Biochemist: The target is a bacterial SnoaL-like domain-containing protein, with this sequence: MMNETISTSTSTSTSTSTSTSTTSNAAADADVCRLMDAWVEAVRAKDVEASVSHYTSDAVIFGLAPPLSIRGQDREGAEGWYATFEGPITYEVRDLSITSSEDVAFCHGLVRIAGARTSGEATDIWVRTTMGMRKVDGAWRITHEHQSTPFYMDGSERAAVDLKP

The starting minibinder is: SLADLVRRILRRARKHDLDPEEFFALAEEMFEEYARERGLDDEEYDEKAYRYGRIIDYAAYYQFGPAR

Co-folded model of the target and the binder:
């Protein structure tokens, strides 16, 4: 009886705590989700052309490895990184939050990157990811990518690749 | 492909425990062999050498880390 009364009013006012579901454009959200899904599948398959095809020529990329920034469709970076994996890449996105308007969007989440490396080591890390997108000539494209891990402030300056959600 | 060439270089570098200097020397040697086997003309050679150099530099960051 009490639970039924309470449950009937869950769809009320704009909550101040939500950073993800309060977009003004559901069609843009759906398109951005499709872009992210396609991009992730290209990364998993190590498909260089498919993965870079989603970026604009003026995209700004802050990747996990040097240099500090890269511009555009970084084919050589993708080829180099993919070459360090034996077989497909595990690439899992969690807690994806999308904020969009009709023609601009950004998203963020946690990404698991895992796989056997050509070096003989295995990688299984979680990184923070932020992406910026624009709708250009009817198609959504990535204009910004930022991936990072924290580093330990204890003097070691080690990347904190041991953290998990 | 160049990606296949890079993977072969990385595997040999691991097998022989190469340091960065030895790695880049091997990478250059194997590219020259690749180019010779395919009979690349000057324009093809220049284009592929540039792309290869970029790919090798990127892969080396993941192979050697702070040794750079």
């Amino acid at each position: 009886m009490m639970n039924e009364t309470i449950s009937t009013s869950t769809s009320t006012s704009t909550s101040t705590s939500t950073s993800t579901s309060t977009t003004s454009n559901a069609a843009a959200d759906a398109d951005v989700c499709r872009l992210m899904d396609a991009w992730v599948e290209a990364v998993r398959a190590k498909d260089v052309e498919a993965s870079v095809s989603h970026y604009t020529s003026d995209a700004v990329i802050f990747g996990l490895a040097p240099p500090l920034s890269i511009r555009g469709q970084d084919r050589e970076g993708a080829e180099g990184w993919y070459a360090t994996f034996e077989g497909p890449i595990t690439y899992e996105v969690r807690d994806l939050s999308i904020t969009s308007s009709e023609d601009v969007a950004f998203c963020h989440g946690l990404v698991r990157i895992a796989g056997a490396r050509t070096s003989g080591e295995a990688t299984d890390i979680w990184v923070r990811t932020t992406m910026g997108m624009r709708k250009v000539d009817g198609a959504w494209r990535i204009t910004h990518e930022h991936q990072s891990t924290p580093f330990y402030m204890d003097g070691s300056e080690r990347a904190a690749v041991d953290l998990k959600p | 492909s160049l990606a296949d060439l890079v993977r072969r270089i990385l595997r040999r570098a691991r097998k022989h425990d190469l340091d960065p200097e030895e790695f880049f020397a091997l990478a250059e040697e194997m590219f020259e062999e690749y180019a010779r086997e395919r009979g690349l003309d000057d324009e093809e050679y220049d284009e592929k050498a540039y792309r290869y150099g970029r790919i090798i530099d990127y892969a080396a960051y993941y192979q050697f880390g702070p040794a750079r």

Structural biologist: All structures and binding changes here are computed predictions, with nothing measured at the bench.

Biochemist: What does Y58S/Y61K, in the binder's third helix, do?

Structural biologist: Predicted affinity increases, and this becomes the parent sequence. The starting design has no reliable docking position, whereas now S58 sits against target G77 and hydrogen-bonds to its backbone, and K61 bonds to the backbone of target P66. Glycine leaves the main chain exposed, which may suit a small polar partner, though either mutation could be responsible.

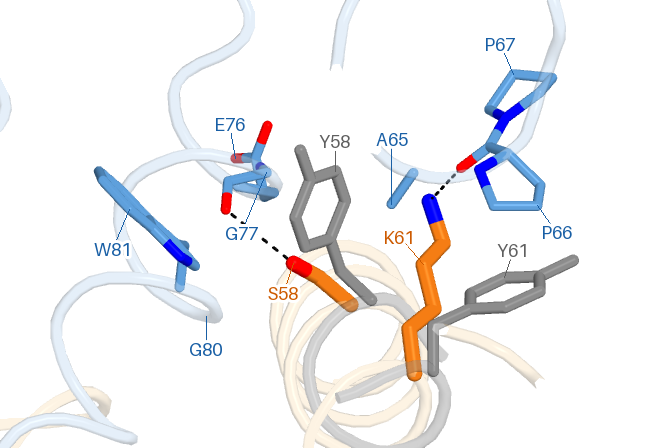
Y58S/Y61K near target P66 and G77, with old side chains gray, new ones orange and target residues blue. Here and below, any dashes link polar atoms that lie close in one sampled model; the text goes by what most predictions agree on, which may be fewer bonds.

Biochemist: And L2I/R54Q, in the first and third helices?

Structural biologist: Predicted binding is about the same, so the parent stays. Position 2 has no lasting target contact either way. Q54 gives up arginine's salt bridges to target D74 and E76 but still leans on E76, suggesting that this charge is dispensable.

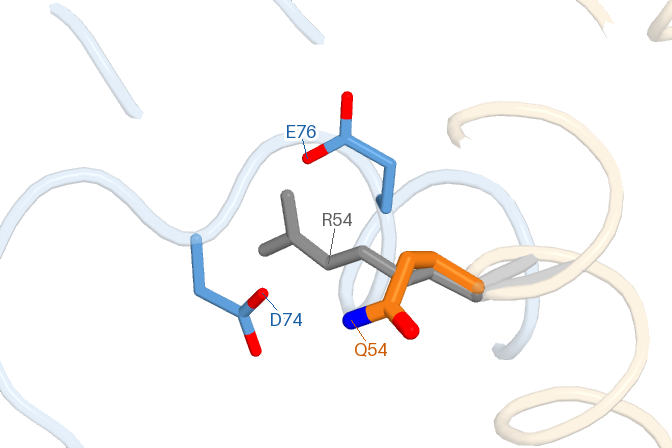
R54Q beside target D74 and E76.

Biochemist: What about I55R/S58N, both in the third helix?

Structural biologist: It is far less likely to bind, by the model, and is dropped. No dependable complex forms. In the parent, I55 lies against target E76 and E79, and S58 against G77. Arginine might seem suited to glutamates, but both replacements are larger and may crowd this close approach.

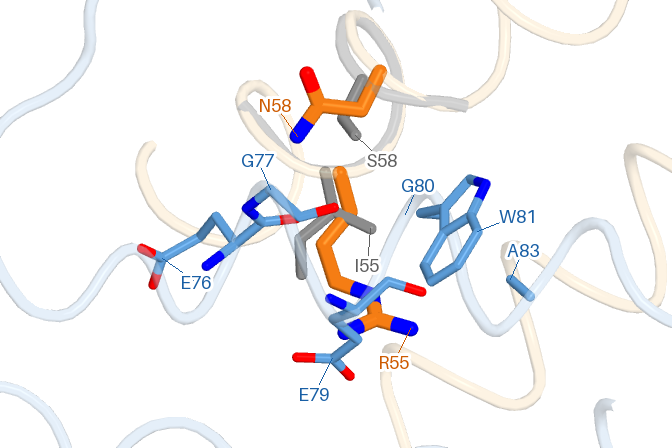
I55R/S58N laid onto the parent's pose, near target E76, G77 and E79.

Biochemist: Suppose I55R comes with a first-helix mutation, as A3Q/I55R?

Structural biologist: Predicted affinity falls sharply, and the parent stands. Again the binder cannot be placed reliably. Its A3 only grazes target E79 in the parent, so suspicion falls on the recurring I55R.

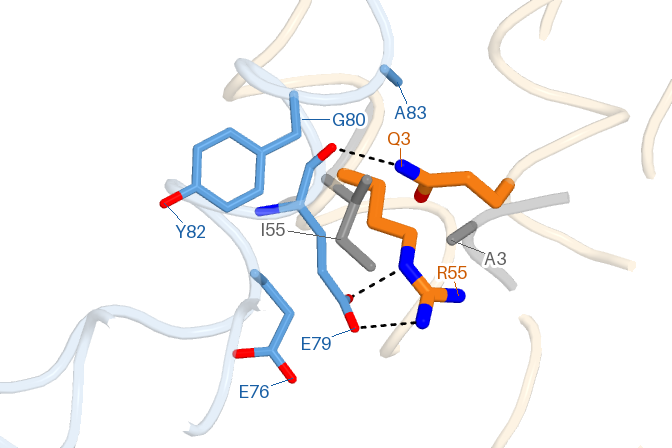
A3Q/I55R near target E76, E79 and A83.

Biochemist: And L10E/I55R?

Structural biologist: This is predicted to bind much worse, with no settled position, and is discarded too. The first helix's L10 normally rests on target A83, T84 and T118, where a carboxylate would probably be unwelcome. Still, I55R is the common thread: isoleucine's compact contact with the glutamates' carbon chains may matter more than matching their charge.

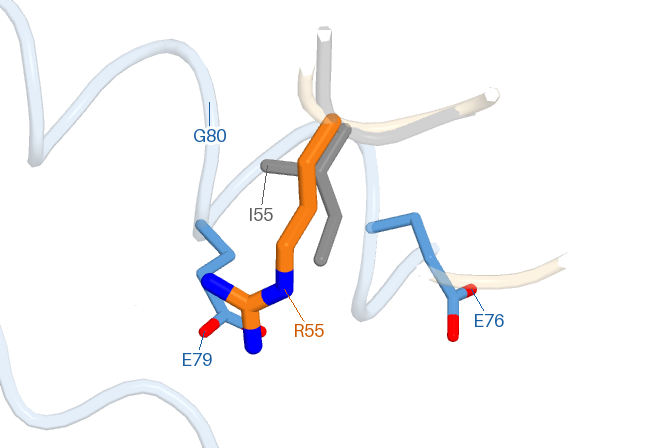
I55R laid onto the parent's pose, beside target E76, E79 and G80.

Biochemist: How does A3M/Y52F fare?

Structural biologist: It is predicted to bind more tightly and takes over as parent. Where alanine brushed target E79, M3 reaches Y82 and A83, a plausible gain in nonpolar contact. F52, in the third helix, stays off the target as tyrosine did, although an indirect effect is possible. Binder R7 also gains a salt bridge to target E86 and backbone hydrogen bonds to F85 and E86, while binder R14 leaves target G120.

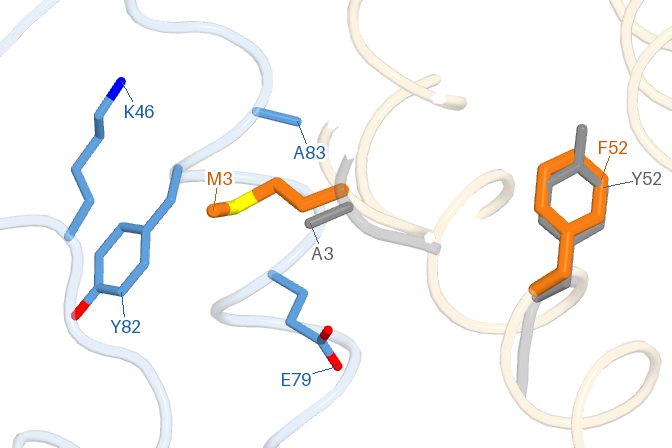
A3M/Y52F, with target E79, Y82 and A83.

Biochemist: What happens with R7L/R51H?

Structural biologist: Predicted affinity decreases, so neither is kept. In the first helix, L7 loses arginine's bonds to target F85 and E86 and only skims the surface. In the third, H51 replaces salt bridges to target E76 and E79 with a hydrogen bond to E76. Histidine is shorter and mostly neutral, so probably suits that acidic pair less well, but the two effects cannot be separated.

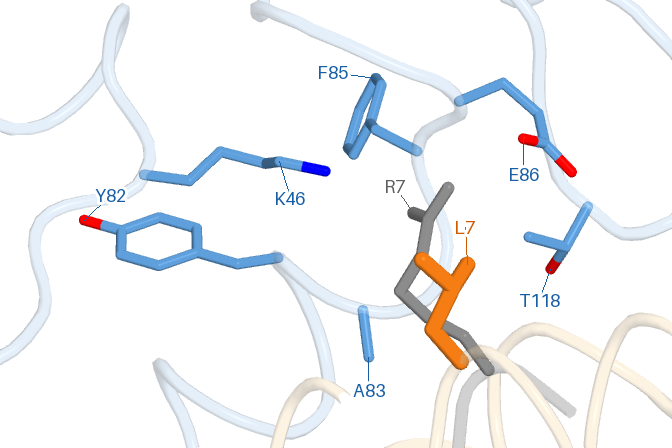
R7L near target A83, F85 and E86.

Biochemist: And R11S/A59I, in the first and third helices?

Structural biologist: The model has it binding much more weakly, and it is set aside. S11 loses arginine's salt bridge to target E86. I59 touches target T84 as well as alanine's partner G80, yet binder M3 and V6 come away from target A83. The extra bulk may pry the surfaces apart, or the lost charge may matter more.

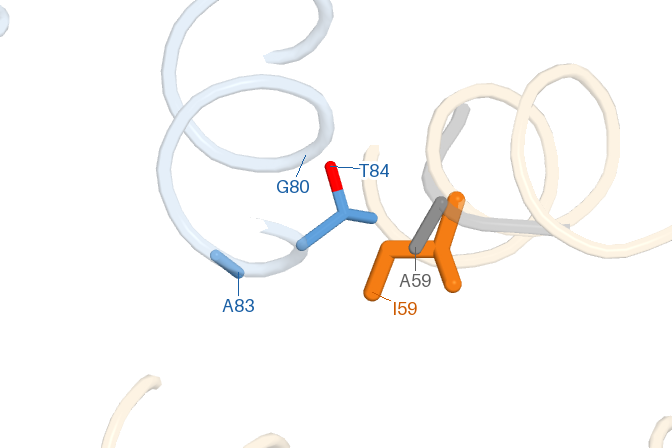
A59I beside target G80, A83 and T84.

Biochemist: What about M3K/R7G, both in the first helix?

Structural biologist: It is predicted to bind worse, leaving the parent in place. K3 gives up methionine's hold on target Y82 and A83 and merely brushes K46 and E79. G7 makes no lasting contact, and glycine tends to destabilize helices. A new hydrogen bond from binder Q63 to target T118 apparently cannot compensate.

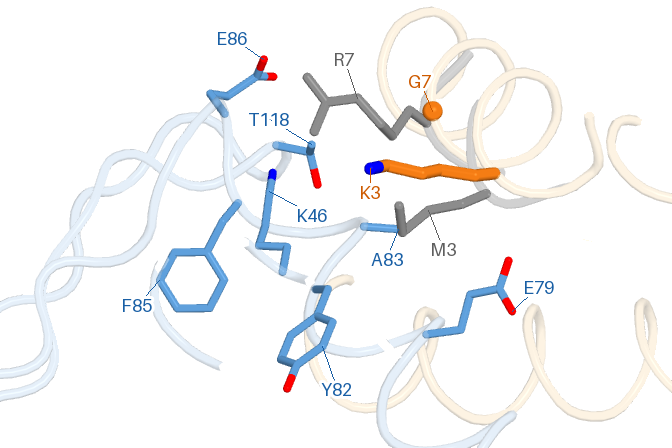
M3K/R7G near target K46, Y82, A83 and E86.

Biochemist: And S58Y/Q63M, in the third helix?

Structural biologist: Predicted affinity drops steeply, so these are not retained. Y58 spreads over target G77, G80 and W81 but lacks serine's backbone hydrogen bond. M63 loses glutamine's faint contact with target S119, and binder R7 loses its bonds to target E86. The ring may be too large here, despite touching more residues.

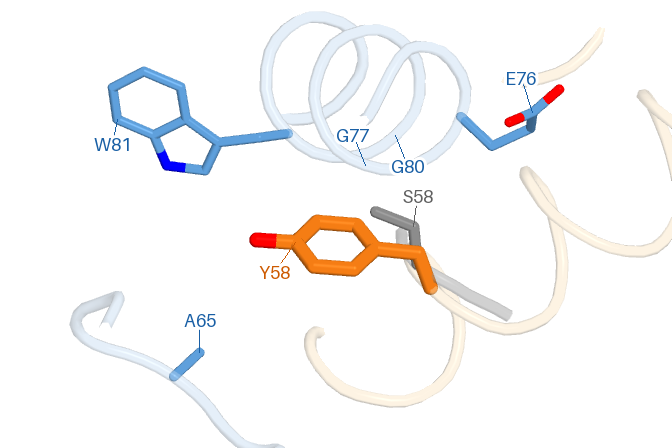
S58Y beside target G77, G80 and W81.

Biochemist: What comes of R7A/R14A, in the first helix?

Structural biologist: This variant is more likely to bind, by the model, and is the new parent. A7 surrenders the bonds to target F85 and E86 and just grazes A83 and T118. A14 still meets target S119, and binder M3 adds contact with target E79. Alanine favors helices, and removing R7 takes a positive charge away from target K46, but the leucine and glycine variants removed it too. The contacts don't fully explain the gain, though R7's bonds look expendable.

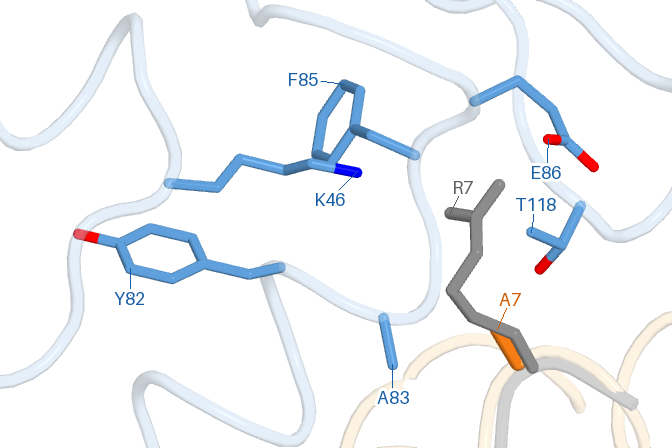
R7A near target K46, A83, E86 and T118.

Biochemist: How about L10I/K61Y?

Structural biologist: Predicted affinity is essentially unchanged, and the parent stays. I10 keeps leucine's contacts with target A83 and T84 and adds T118 and S119. Y61 rests against target P66 instead of bonding to its backbone. Since the starting tyrosine is tolerated here, Y58S probably mattered more in the first variant.

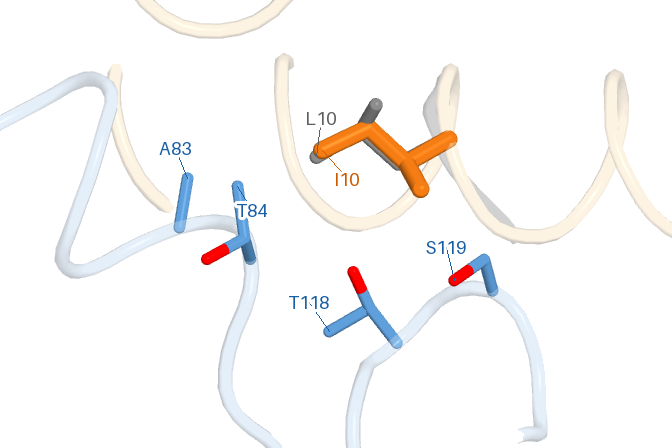
L10I among target A83, T84, T118 and S119.

Biochemist: And A7V/S58Y?

Structural biologist: It is predicted to bind far more weakly and is dropped. V7 sits more firmly on target A83 than alanine did. Y58 trades the G77 backbone bond for a hydrogen bond to target D74, and touches I70, E76 and G77. Meanwhile binder M3, R11 and Y62 lose target Y82, T118 and T84, respectively, as though the ring shifts the whole binder.

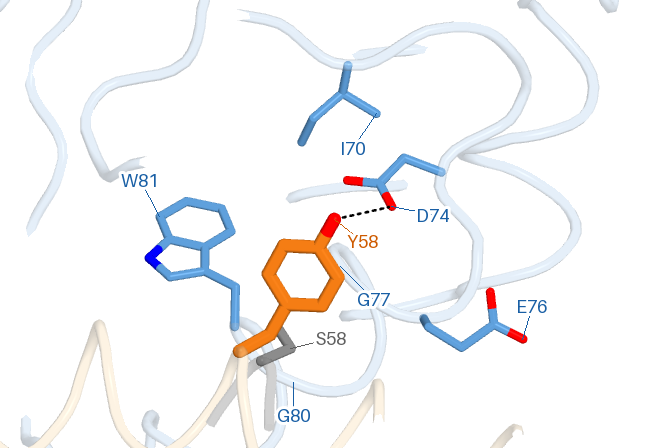
S58Y near target I70, D74, E76 and G77.

Biochemist: What does A14R/S58Y give?

Structural biologist: A large decrease in predicted affinity, so the parent holds. R14 adds a backbone hydrogen bond to its contact with target S119. Y58 again bonds to target D74 rather than G77, and binder R11 leaves target T118. With such different partners giving similar losses, tyrosine at 58 is the likely cause.

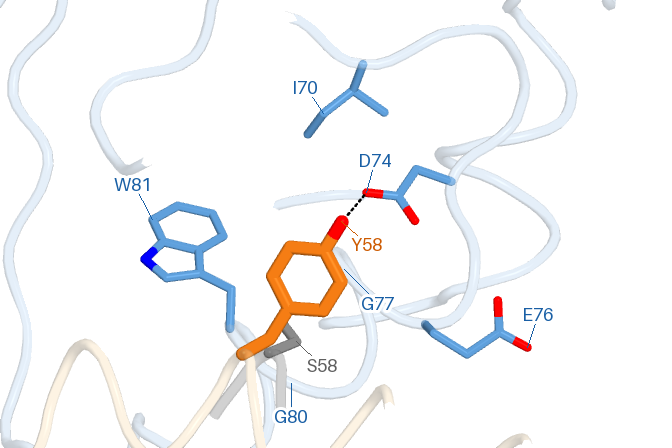
S58Y with target D74, E76, G77 and W81.

Biochemist: What about the loop mutations D41S/F64P?

Structural biologist: The model sees no real difference in binding, and they are not adopted. Neither original residue contacts the target consistently, nor does S41, and P64 only skims target S119 and E121. Both positions seem peripheral.

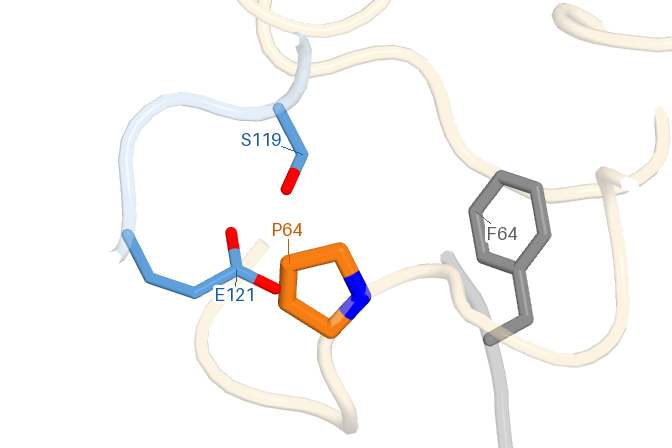
F64P near target S119 and E121, with the old binder laid onto the new pose.

Biochemist: And V6Y/S58K?

Structural biologist: It is much less likely to bind, by the model, and goes no further. No convincing complex remains. In the parent, the first helix's V6 nestles against target A83, and S58 bonds to target G77. Both sites seem to leave little room, so either larger side chain could be disruptive.

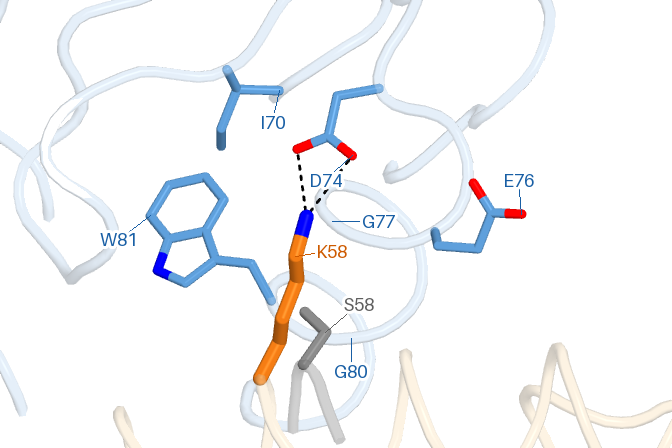
S58K near target D74, E76 and G77.

Biochemist: How does I55W/K61Y turn out?

Structural biologist: Predicted binding is far worse, and the parent is kept. The binder has no reliable placement, so neither I55's contacts with target E76 and E79 nor K61's bond to P66 can be traced. K61Y was tolerated alongside L10I, which points to tryptophan, probably too bulky for this site.

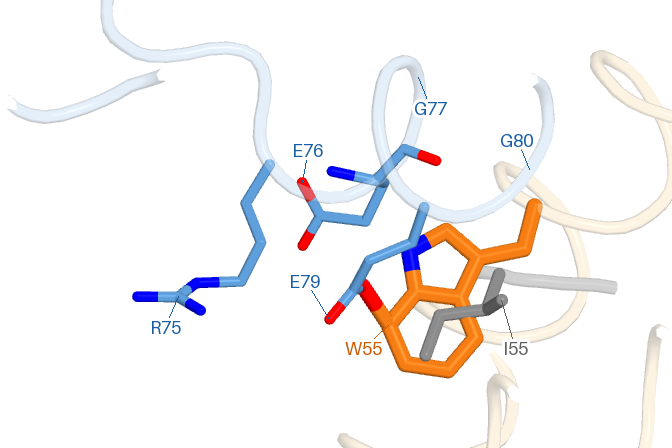
I55W near target E76, E79 and G80.

Biochemist: And R51H/Y62I, both in the third helix?

Structural biologist: It is predicted to bind more weakly and is not kept. H51 again exchanges salt bridges to target E76 and E79 for a hydrogen bond to E76. I62 retains target W81 and T84 but loses A65, which the longer tyrosine reaches, and binder K61 lets go of target P66. Either mutation could contribute.

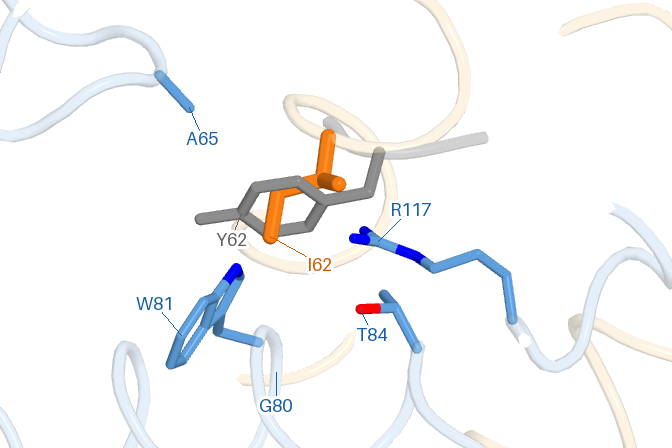
Y62I among target A65, W81 and T84.

Biochemist: Which design comes out best overall?

Structural biologist: The one carrying A3M/R7A/R14A/Y52F/Y58S/Y61K, which is predicted to bind far better than the start, with a confidently modelled interface: SLMDLVARILRRAAKHDLDPEEFFALAEEMFEEYARERGLDDEEYDEKAYRFGRIIDSAAKYQFGPAR

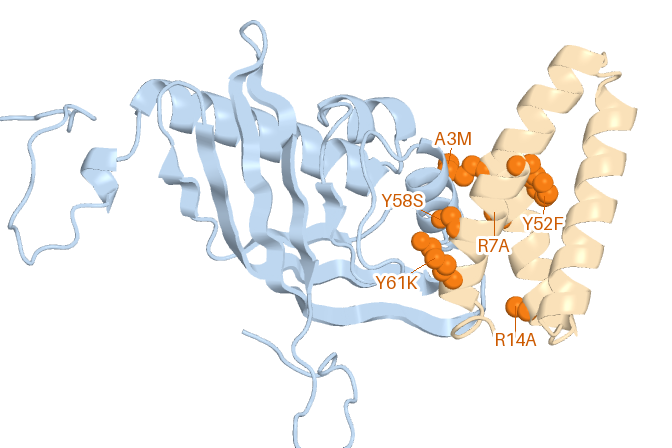
The final complex, with the target pale blue, the binder pale orange and side chains that differ from the start as orange spheres.

Biochemist: So what does this target want from a binder?

Structural biologist: The predictions favor two helices fitted closely against the target helix running from E76 to T84. On the binder's first helix, they favor nonpolar side chains: methionine at 3 against target E79, Y82 and A83, valine at 6 on A83, and leucine or isoleucine at 10 on A83 and T84. Alanine serves at 7 and 14, while R11 pairs with target E86.

On the third helix, they favor small residues opposite the target's glycines, with S58 bonding to G77 and A59 facing G80. Binder I55 lies against target E76 and E79, R51 complements their charge, and Y62 spans target A65, W81 and T84. Binder positions 2, 41, 54, 61 and 64 look more forgiving.

Because the mutations come in pairs, individual roles remain inferences. The strongest warnings are against larger residues at 58 and arginine or tryptophan at 55, with weaker ones against enlarging 6 or 59, putting charge at 3 or 10, and replacing R11 or R51. Here, a close fit appears to count for more than extra contacts.